User: What surface does this binder cover? The target is the methylated-DNA–protein-cysteine methyltransferase of Ostreibacterium oceani.

Target sequence: MQQSQQQSQANNAIVLKYINTPLGKMIAGATDDGLACLLFTDVAKLNAVLKRIGQHTGTTPLSQPLSQSTSTHHPIIERTEQQLDEYFAGKRTAFDIPLAALGTDFQQASWQYLQSIPYGHTSTYQAQANALNRCKAVRAVANANAKNPIGIIVPCHRVIGSNGKLTGYAGGLDRKAALLELESANQ

Starting minibinder: SVQEELEKALKDFREEYEEVKAEGSVKKMIDALERFERWLDDNIEYIDDSDEVSRKLLDLSMKVFYSI

The predicted pose of the binder on its target:
């Protein structure tokens, strides 16, 4: 009987909230385990990410927090909103937020590498593939980066092509360039 | 073989996507995309840049994924 109470708390803990940023509106989603998503609301992958979280937690995506009230609070979302405000103001270079992104082992490894790239610096898809012992898998790494559910905080914008081209970003190349410029200017 | 499975996956996704696109059903397009991307996530360990079919699969995934 005691195990069902712990699982029940995790299952009903997903909270979704819109967050306004200088680069557009985002949606943040958190469970008791951590921040599970942070995405611009106009990205193609949004519904798929929310559906996966809902299936994992046993909740219907967009069923409660967005349709009823913005007064529903979650401490992780409130921390995320505060730290994002500081980041866009140029006052924060690292995030202190527990993360609970869903993904395969390969995706998790790819995203863990991203978190090692310092603020104001870039890496390449090739360097990332090399670090994963998958030196011939640049496209697979790029695919994992594109499926990153926690934008900005897991900094896939910091990975660029070996020729210096931005190449891709789920939120659009203008946003990728703006994030890199913000970080370079405040480094 | 792994190569034959990759070629079949590419063919099946292309055919399904074009049929669903022609029907104009957004739900069916989303469902097809989700099946393809989930298959790809599960099979990524067999995919690298040295194989032409693998490159085409990933290029197509990224084209569809970023076209919106």
């Amino acid at each position: 009987m005691q195990q069902s109470q712990q699982q029940s708390q995790a299952n009903n803990a997903i909270v979704l909230k819109y967050i306004n940023t200088p680069l557009g509106k985002m949606i943040a989603g958190a469970t008791d385990d951590g921040l599970a998503c942070l995405l611009f609301t106009d990205v193609a992958k949004l519904n798929a990410v929310l559906k996966r979280i809902g299936q994992h937690t046993g909740t219907t995506p967009l069923s409660q927090p967005l349709s009823q009230s913005t007064s529903t609070h979650h401490p992780i979302i409130e921390r995320t909103e505060q730290q994002l405000d500081e980041y866009f103001a140029g006052k924060r270079t690292a995030f202190d937020i527990p993360l609970a992104a869903l993904g395969t082992d390969f995706q998790q490894a790819s995203w863990q590498y991203l978190q090692s790239i310092p603020y104001g610096h870039t890496s390449t898809y090739q360097a990332q593939a090399n670090a994963l012992n998958r030196c011939k898998a640049v496209r697979a790494v790029a695919n994992a980066n594109a499926k990153n559910p926690i934008g900005i905080i897991v900094p896939c914008h910091r990975v660029i092509g070996s020729n210096g081209k931005l190449t891709g970003y789920a939120g659009g190349l203008d946003r990728k360039a703006a994030l890199l410029e913000l970080e370079s200017a405040n480094q | 073989s792994v190569q034959e499975e990759l070629e079949k996956a590419l063919k099946d996704f292309r055919e399904e996507y074009e049929e669903v696109k022609a029907e104009g059903s957004v739900k069916k397009m989303i469902d097809a995309l989700e099946r393809f991307e989930r298959w790809l996530d599960d099979n990524i360990e067999y995919i690298d840049d040295s194989d032409e079919v693998s490159r085409k699969l990933l290029d197509l995934s990224m084209k569809v994924f970023y076209s919106i």

Reply: A largely helical, positively charged face. The binder's second helix meets target Lys51, Phe106, Gln107 and Lys147, the following loop lies along target Arg134 to Arg139, and the third helix covers target Ala140 and Asn143. Every structure and binding change here is computed, not observed.

User: The first step is Y17F/S61A. Binder Tyr17 has no lasting target contact, and Ser61 hydrogen-bonds to target Asn143. What is the verdict?

Reply: Very favourable; predicted binding rises sharply, making this the best design so far. Phe17 stays off the interface and Ala61 grazes target Lys147. The binder shifts, trading Glu34's and Asp41's salt bridges for contacts from Ile30 and Asp31 to target Gln55. Removing hydroxyls may allow better seating, but neither replacement is isolated.

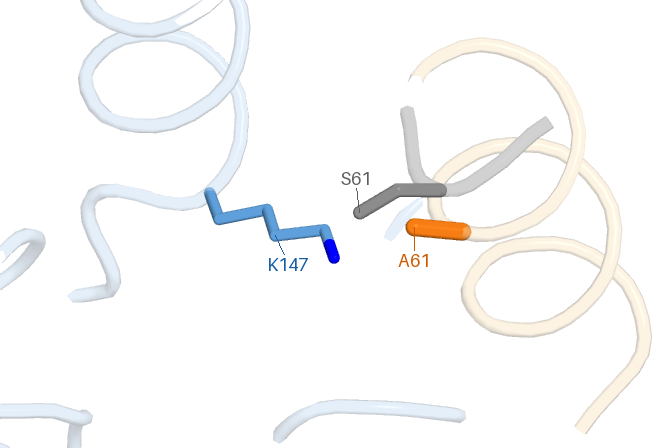
S61A near target Lys147, with the old side chain gray, the new one orange and target residues blue. Here and below, any dashes link polar atoms that lie close in one sampled model; the text counts only contacts that most of the models share.

User: Building on that, is binding lost with L58D/A61D? Binder Leu58 rests on target Arg139 and Ala140, and Ala61 grazes Lys147.

Reply: Yes, predicted binding declines steeply. In a different pose, Asp58 forms a salt bridge with target Arg139, while Asp61 finds no partner. Burying carboxylates probably costs more than the bridge repays.

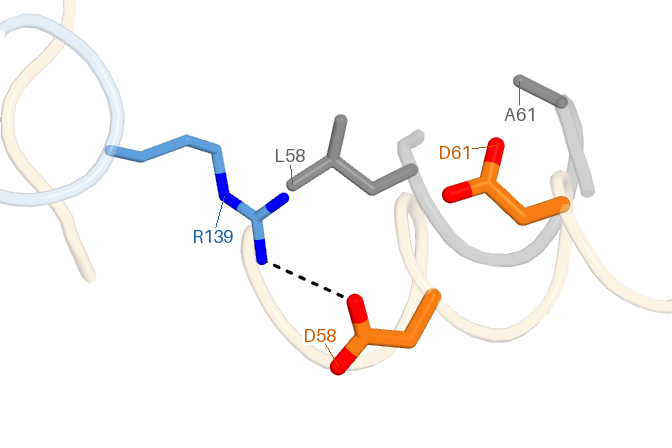
L58D/A61D with target Arg139.

User: Does K27M/Y66Q make a better or worse binder? Binder Lys27 brushes target Gln55, and Tyr66 lies against Ala44 and Lys45.

Reply: A far worse one, by prediction. No reliable arrangement emerges, so new contacts are unknown. Losing the broad aromatic ring may contribute.

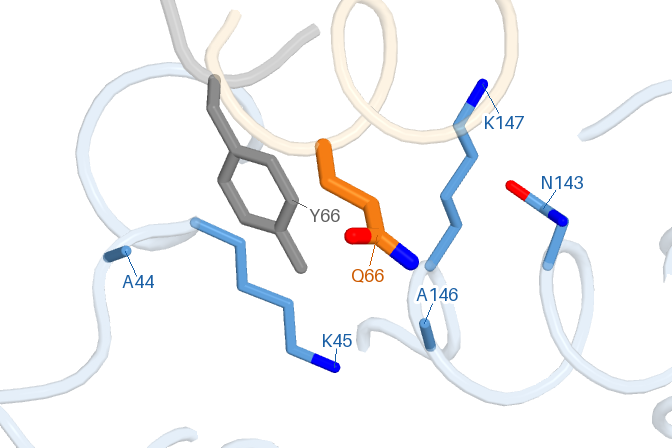
Y66Q overlaid on the earlier pose, near target Ala44 and Lys45.

User: Does E34M/Y66F tighten or loosen the complex? Binder Glu34 skims target Arg52 and Gln55, and Tyr66 still meets Ala44 and Lys45.

Reply: It greatly loosens the modelled complex. Met34 meets target Lys51, Phe66 moves to Ala146, and the shifted binder loses Ile30's and Asp31's hold on Gln55. Keeping a ring is not enough here; the lost charge or hydroxyl may matter.

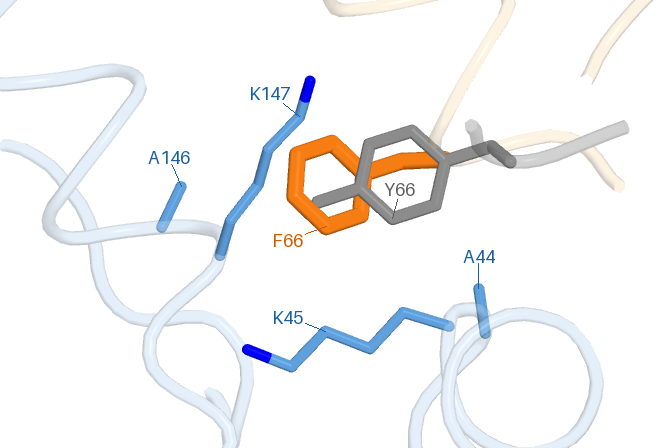
Y66F with target Ala44, Lys45, Ala146 and Lys147.

User: How do you judge E45W/L58T? Binder Glu45 just reaches target Arg134, and Leu58 covers Arg139 and Ala140.

Reply: Very unfavourable; predicted binding plunges, with no dependable pose. Short, branched threonine may cover that patch poorly, and tryptophan removes a charge near an arginine.

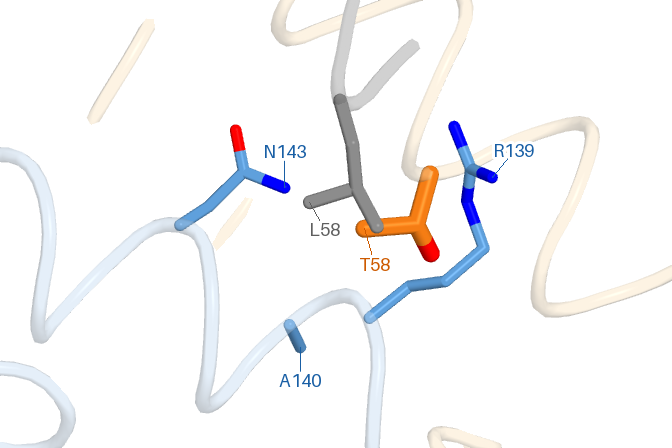
L58T overlaid on the earlier pose, near target Arg139 and Ala140.

User: Does D41M/D49L cost binding? Binder Asp41 hydrogen-bonds to target Thr104 and Phe106's backbone. Asp49 bonds to the backbone of target Lys136, Val138 and Arg139.

Reply: Yes, heavily in the prediction, and the binder's placement becomes uncertain. Aspartate can accept hydrogen bonds from backbone amides; these greasy side chains cannot, a plausible cause.

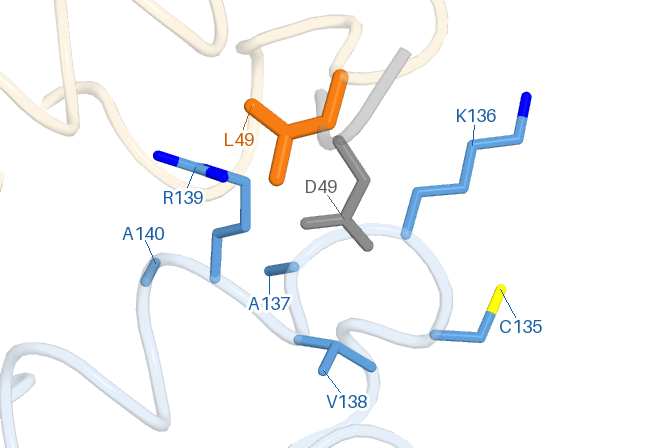
D49L overlaid on the earlier pose, beside target Cys135 to Ala140.

User: Is D31E/I44D better or worse? Binder Asp31 hydrogen-bonds to target Gln55, and Ile44 touches Phe106 and Arg134.

Reply: Neither; predicted binding stays comparable, and the pair is not kept. Glu31 only brushes target Gln55. Asp44 leaves Phe106 but gains a salt bridge and backbone hydrogen bond with Arg134, perhaps offsetting the lost packing.

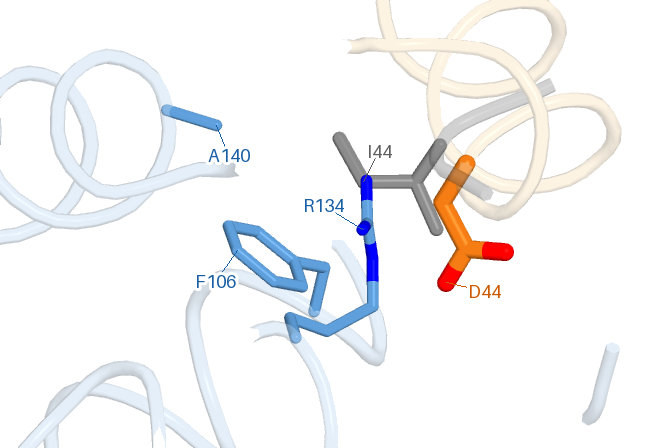
I44D with target Phe106, Arg134 and Ala140.

User: Does V26S/F65L tighten or loosen things? Binder Val26 touches target Lys51, and Phe65 nestles among Lys45, Ala48, Arg52 and Lys147.

Reply: It loosens the modelled complex. Ser26 hydrogen-bonds to target Lys51, but binder Ile68 lets go of that lysine, and Leu65 misses Arg52. Leucine may fill this space less well than a ring.

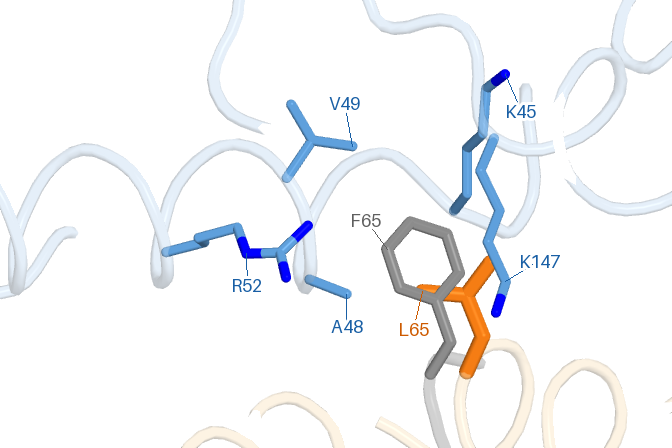
F65L with target Lys45, Ala48, Arg52 and Lys147.

User: What about K27R/E37D? Binder Lys27 brushes target Gln55, and Glu37 forms salt bridges with Arg52 and Lys147.

Reply: Strongly unfavourable for predicted binding. Arg27 finds no partner, Asp37 keeps only target Lys147, and the binder slides off Gln55. Aspartate may be too short to span both positive residues.

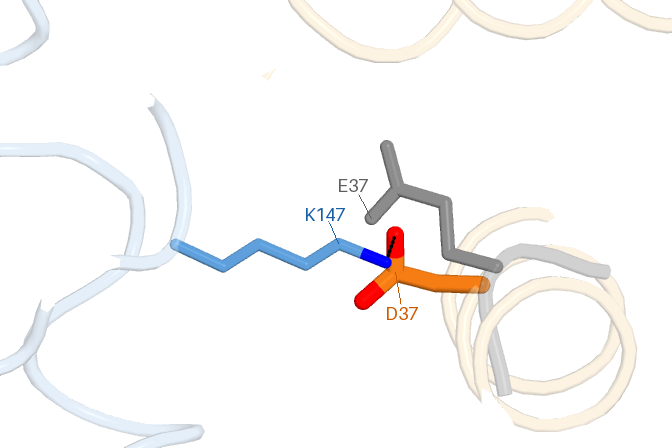
E37D with target Lys147.

User: Is binding lost with E34R/E37D? Binder Glu34 skims target Arg52 and Gln55, while Glu37 bridges Arg52 and Lys147.

Reply: Yes, predicted binding falls a long way. Arg34 makes no lasting contact, and Asp37 again keeps only target Lys147 as the binder shifts. The repetition implicates E37D, though it is never tested alone.

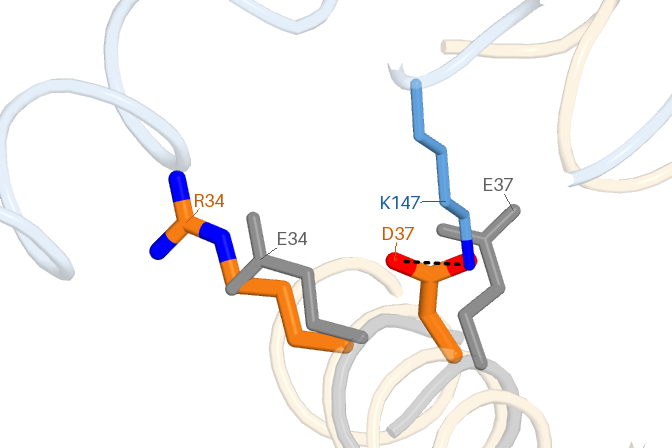
E34R/E37D with target Lys147.

User: Is F36L/R38K a better or worse binder? Binder Phe36 is off the interface, and Arg38 grazes target Thr104.

Reply: A better one, by prediction, and it becomes the best design so far. Leu36 and Lys38 gain no contacts themselves, but binder Glu34 now hydrogen-bonds to target His56, and Lys27 settles against Gln55. The effect seems indirect, perhaps through helix packing.

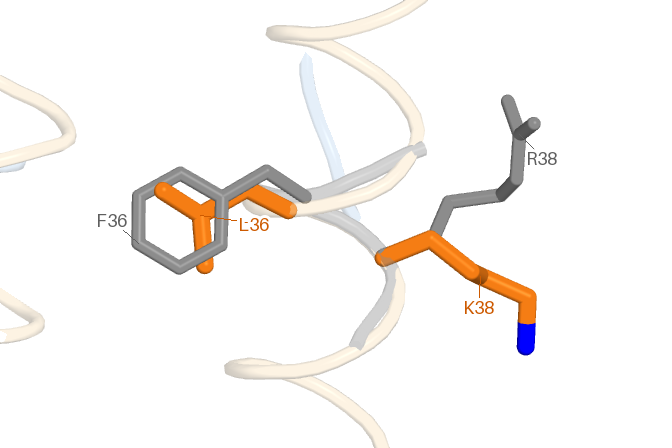
F36L/R38K, with no target residue close enough to draw.

User: From that design, does K27E/L58Y tighten the complex? Binder Lys27 lies against target Gln55, and Leu58 against Arg139 and Ala140.

Reply: The modelled complex is essentially unchanged, so the pair is dropped. Glu27 adds a backbone hydrogen bond with target Gln55. Tyr58 keeps leucine's partners and reaches Asn143, suggesting room for a ring.

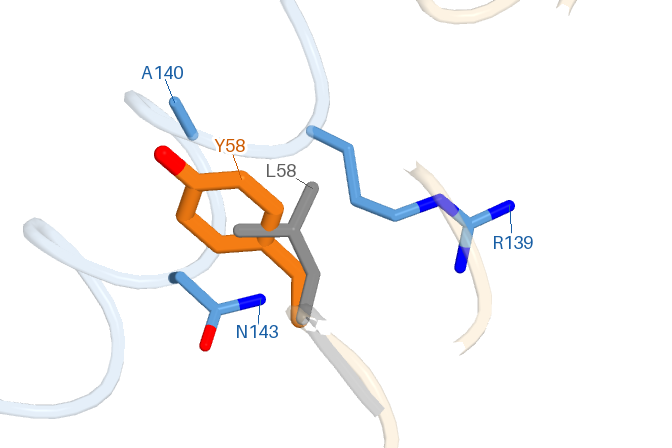
L58Y with target Arg139, Ala140 and Asn143.

User: And your verdict on K27H/L58R, starting from those same contacts?

Reply: Very unfavourable; predicted binding drops sharply. His27 touches target Gln55 and Pro61, but Arg58 keeps only Ala140. Repulsion from target Arg139 is a likely contributor.

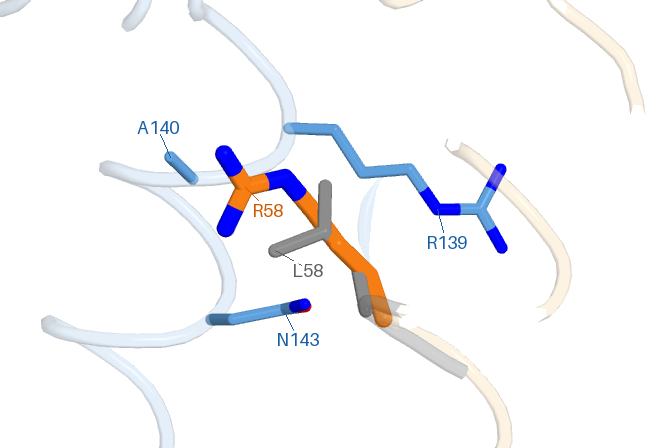
L58R with target Arg139, Ala140 and Asn143.

User: Is binding lost with E34P/D49E? Binder Glu34 now pairs with target Arg52 and His56, and Asp49 grips the stretch from Lys136 to Arg139.

Reply: Yes, predicted binding declines. Glu49 keeps the backbone bonds but loses target Ala137. Pro34 has no partner, and binder Lys27 and Ile30 leave target Gln55, possibly because proline distorts their helix.

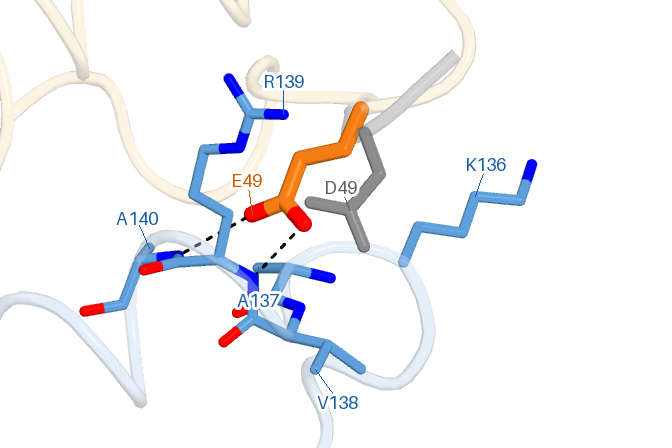
D49E beside target Lys136 to Ala140.

User: Better or worse with E37K/D41A? Binder Glu37 engages target Arg52, Gln107 and Lys147, and Asp41 bonds to Thr104 and the backbone of Asp105 and Phe106.

Reply: Much worse, as predicted, with no trustworthy pose. Lysine would face positive neighbours, and alanine's side chain cannot hydrogen-bond; either could be responsible.

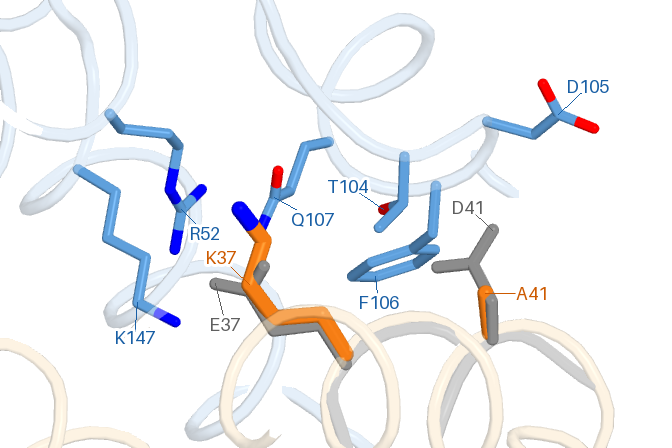
E37K/D41A overlaid on the earlier pose, near target Arg52, Thr104, Phe106 and Lys147.

User: Does D49V/R55Y tighten or loosen it? Binder Asp49 holds the target backbone around Val138, and Arg55 lies against target Arg139 despite their like charges.

Reply: It loosens the modelled complex severely, leaving the placement unresolved. Valine, like leucine earlier, lacks the carboxylate that probably anchors this loop, though tyrosine may contribute.

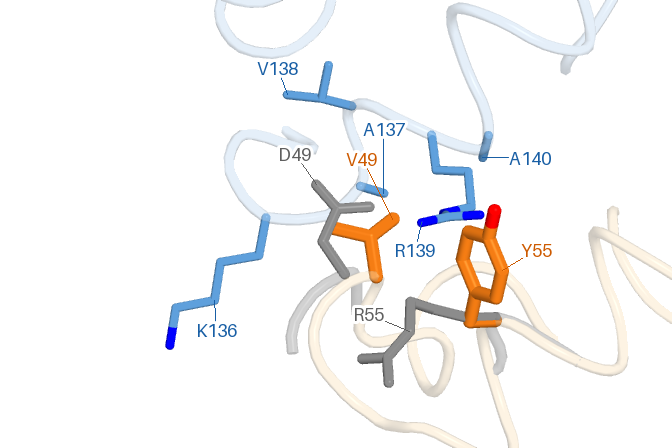
D49V/R55Y overlaid on the earlier pose, beside target Lys136 to Ala140.

User: How does E45Q/D48P fare? Binder Glu45 just reaches target Arg134, and Asp48 touches Lys136.

Reply: Very unfavourably; predicted binding collapses, and no clear pose is found. Both replacements remove negative charge near positive residues, and proline may misshape the loop carrying binder Asp49.

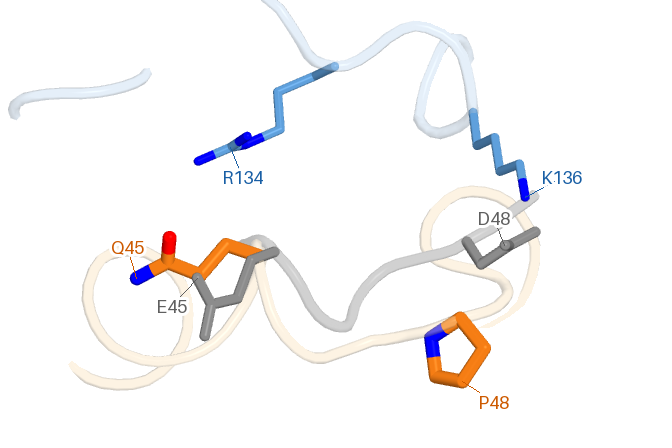
E45Q/D48P overlaid on the earlier pose, near target Arg134 and Lys136.

User: Is binding lost with E5K/R55K? Binder Glu5 is off the interface, and Arg55 lies against target Arg139.

Reply: No, predicted binding is preserved, though the pair is not adopted. Lys5 stays clear, and Lys55 still touches target Arg139, so a long aliphatic stem may suffice.

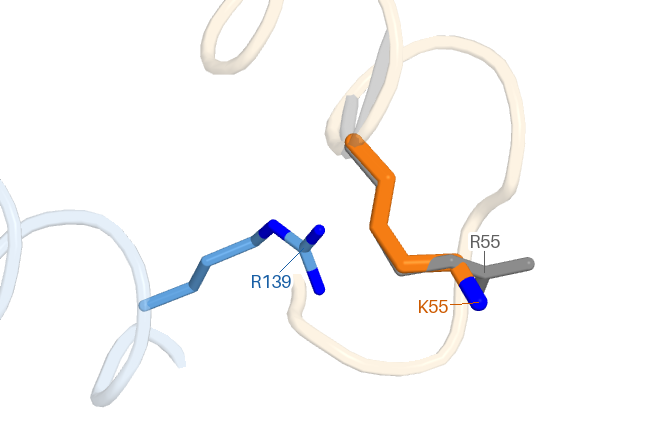
R55K with target Arg139.

User: Which design is best overall, and what does this target want?

Reply: The one carrying Y17F/S61A/F36L/R38K, whose interface is confidently modelled and whose predicted binding far exceeds the starting design's.

Final sequence: SVQEELEKALKDFREEFEEVKAEGSVKKMIDALERLEKWLDDNIEYIDDSDEVSRKLLDLAMKVFYSI

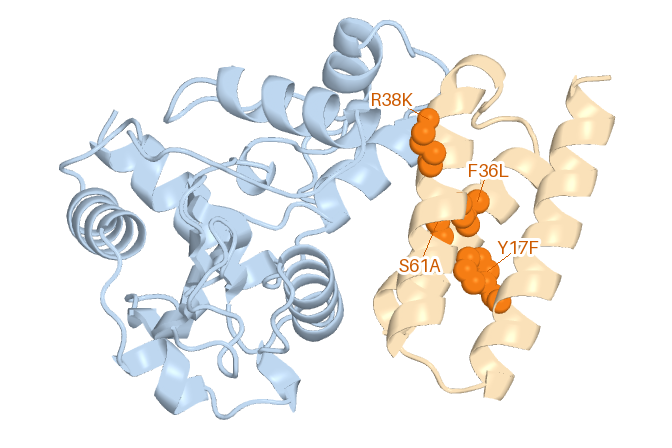
The final complex, target pale blue and binder pale orange, with side chains differing from the start as orange spheres.

Replacements come in pairs, so individual roles are inferred. The predictions favor well-placed acids on the binder: Glu37 spanning target Arg52 and Lys147, Glu34 by Arg52 and His56, Asp41 at Thr104 to Phe106, and Asp49 against the backbone of Val138 and Arg139.

They also favor nonpolar bulk: binder Ile30 against target Lys51, Arg52 and Gln55, leucine or tyrosine at 58 over Arg139 and Ala140, and Phe65 and Tyr66 around Lys45. Binder positions 31, 44 and 55 appear more forgiving.

They argue against shortening or reversing the acid at binder position 37, nonpolar side chains at 41 or 49, charged or small ones at 58, and proline at 34 or 48.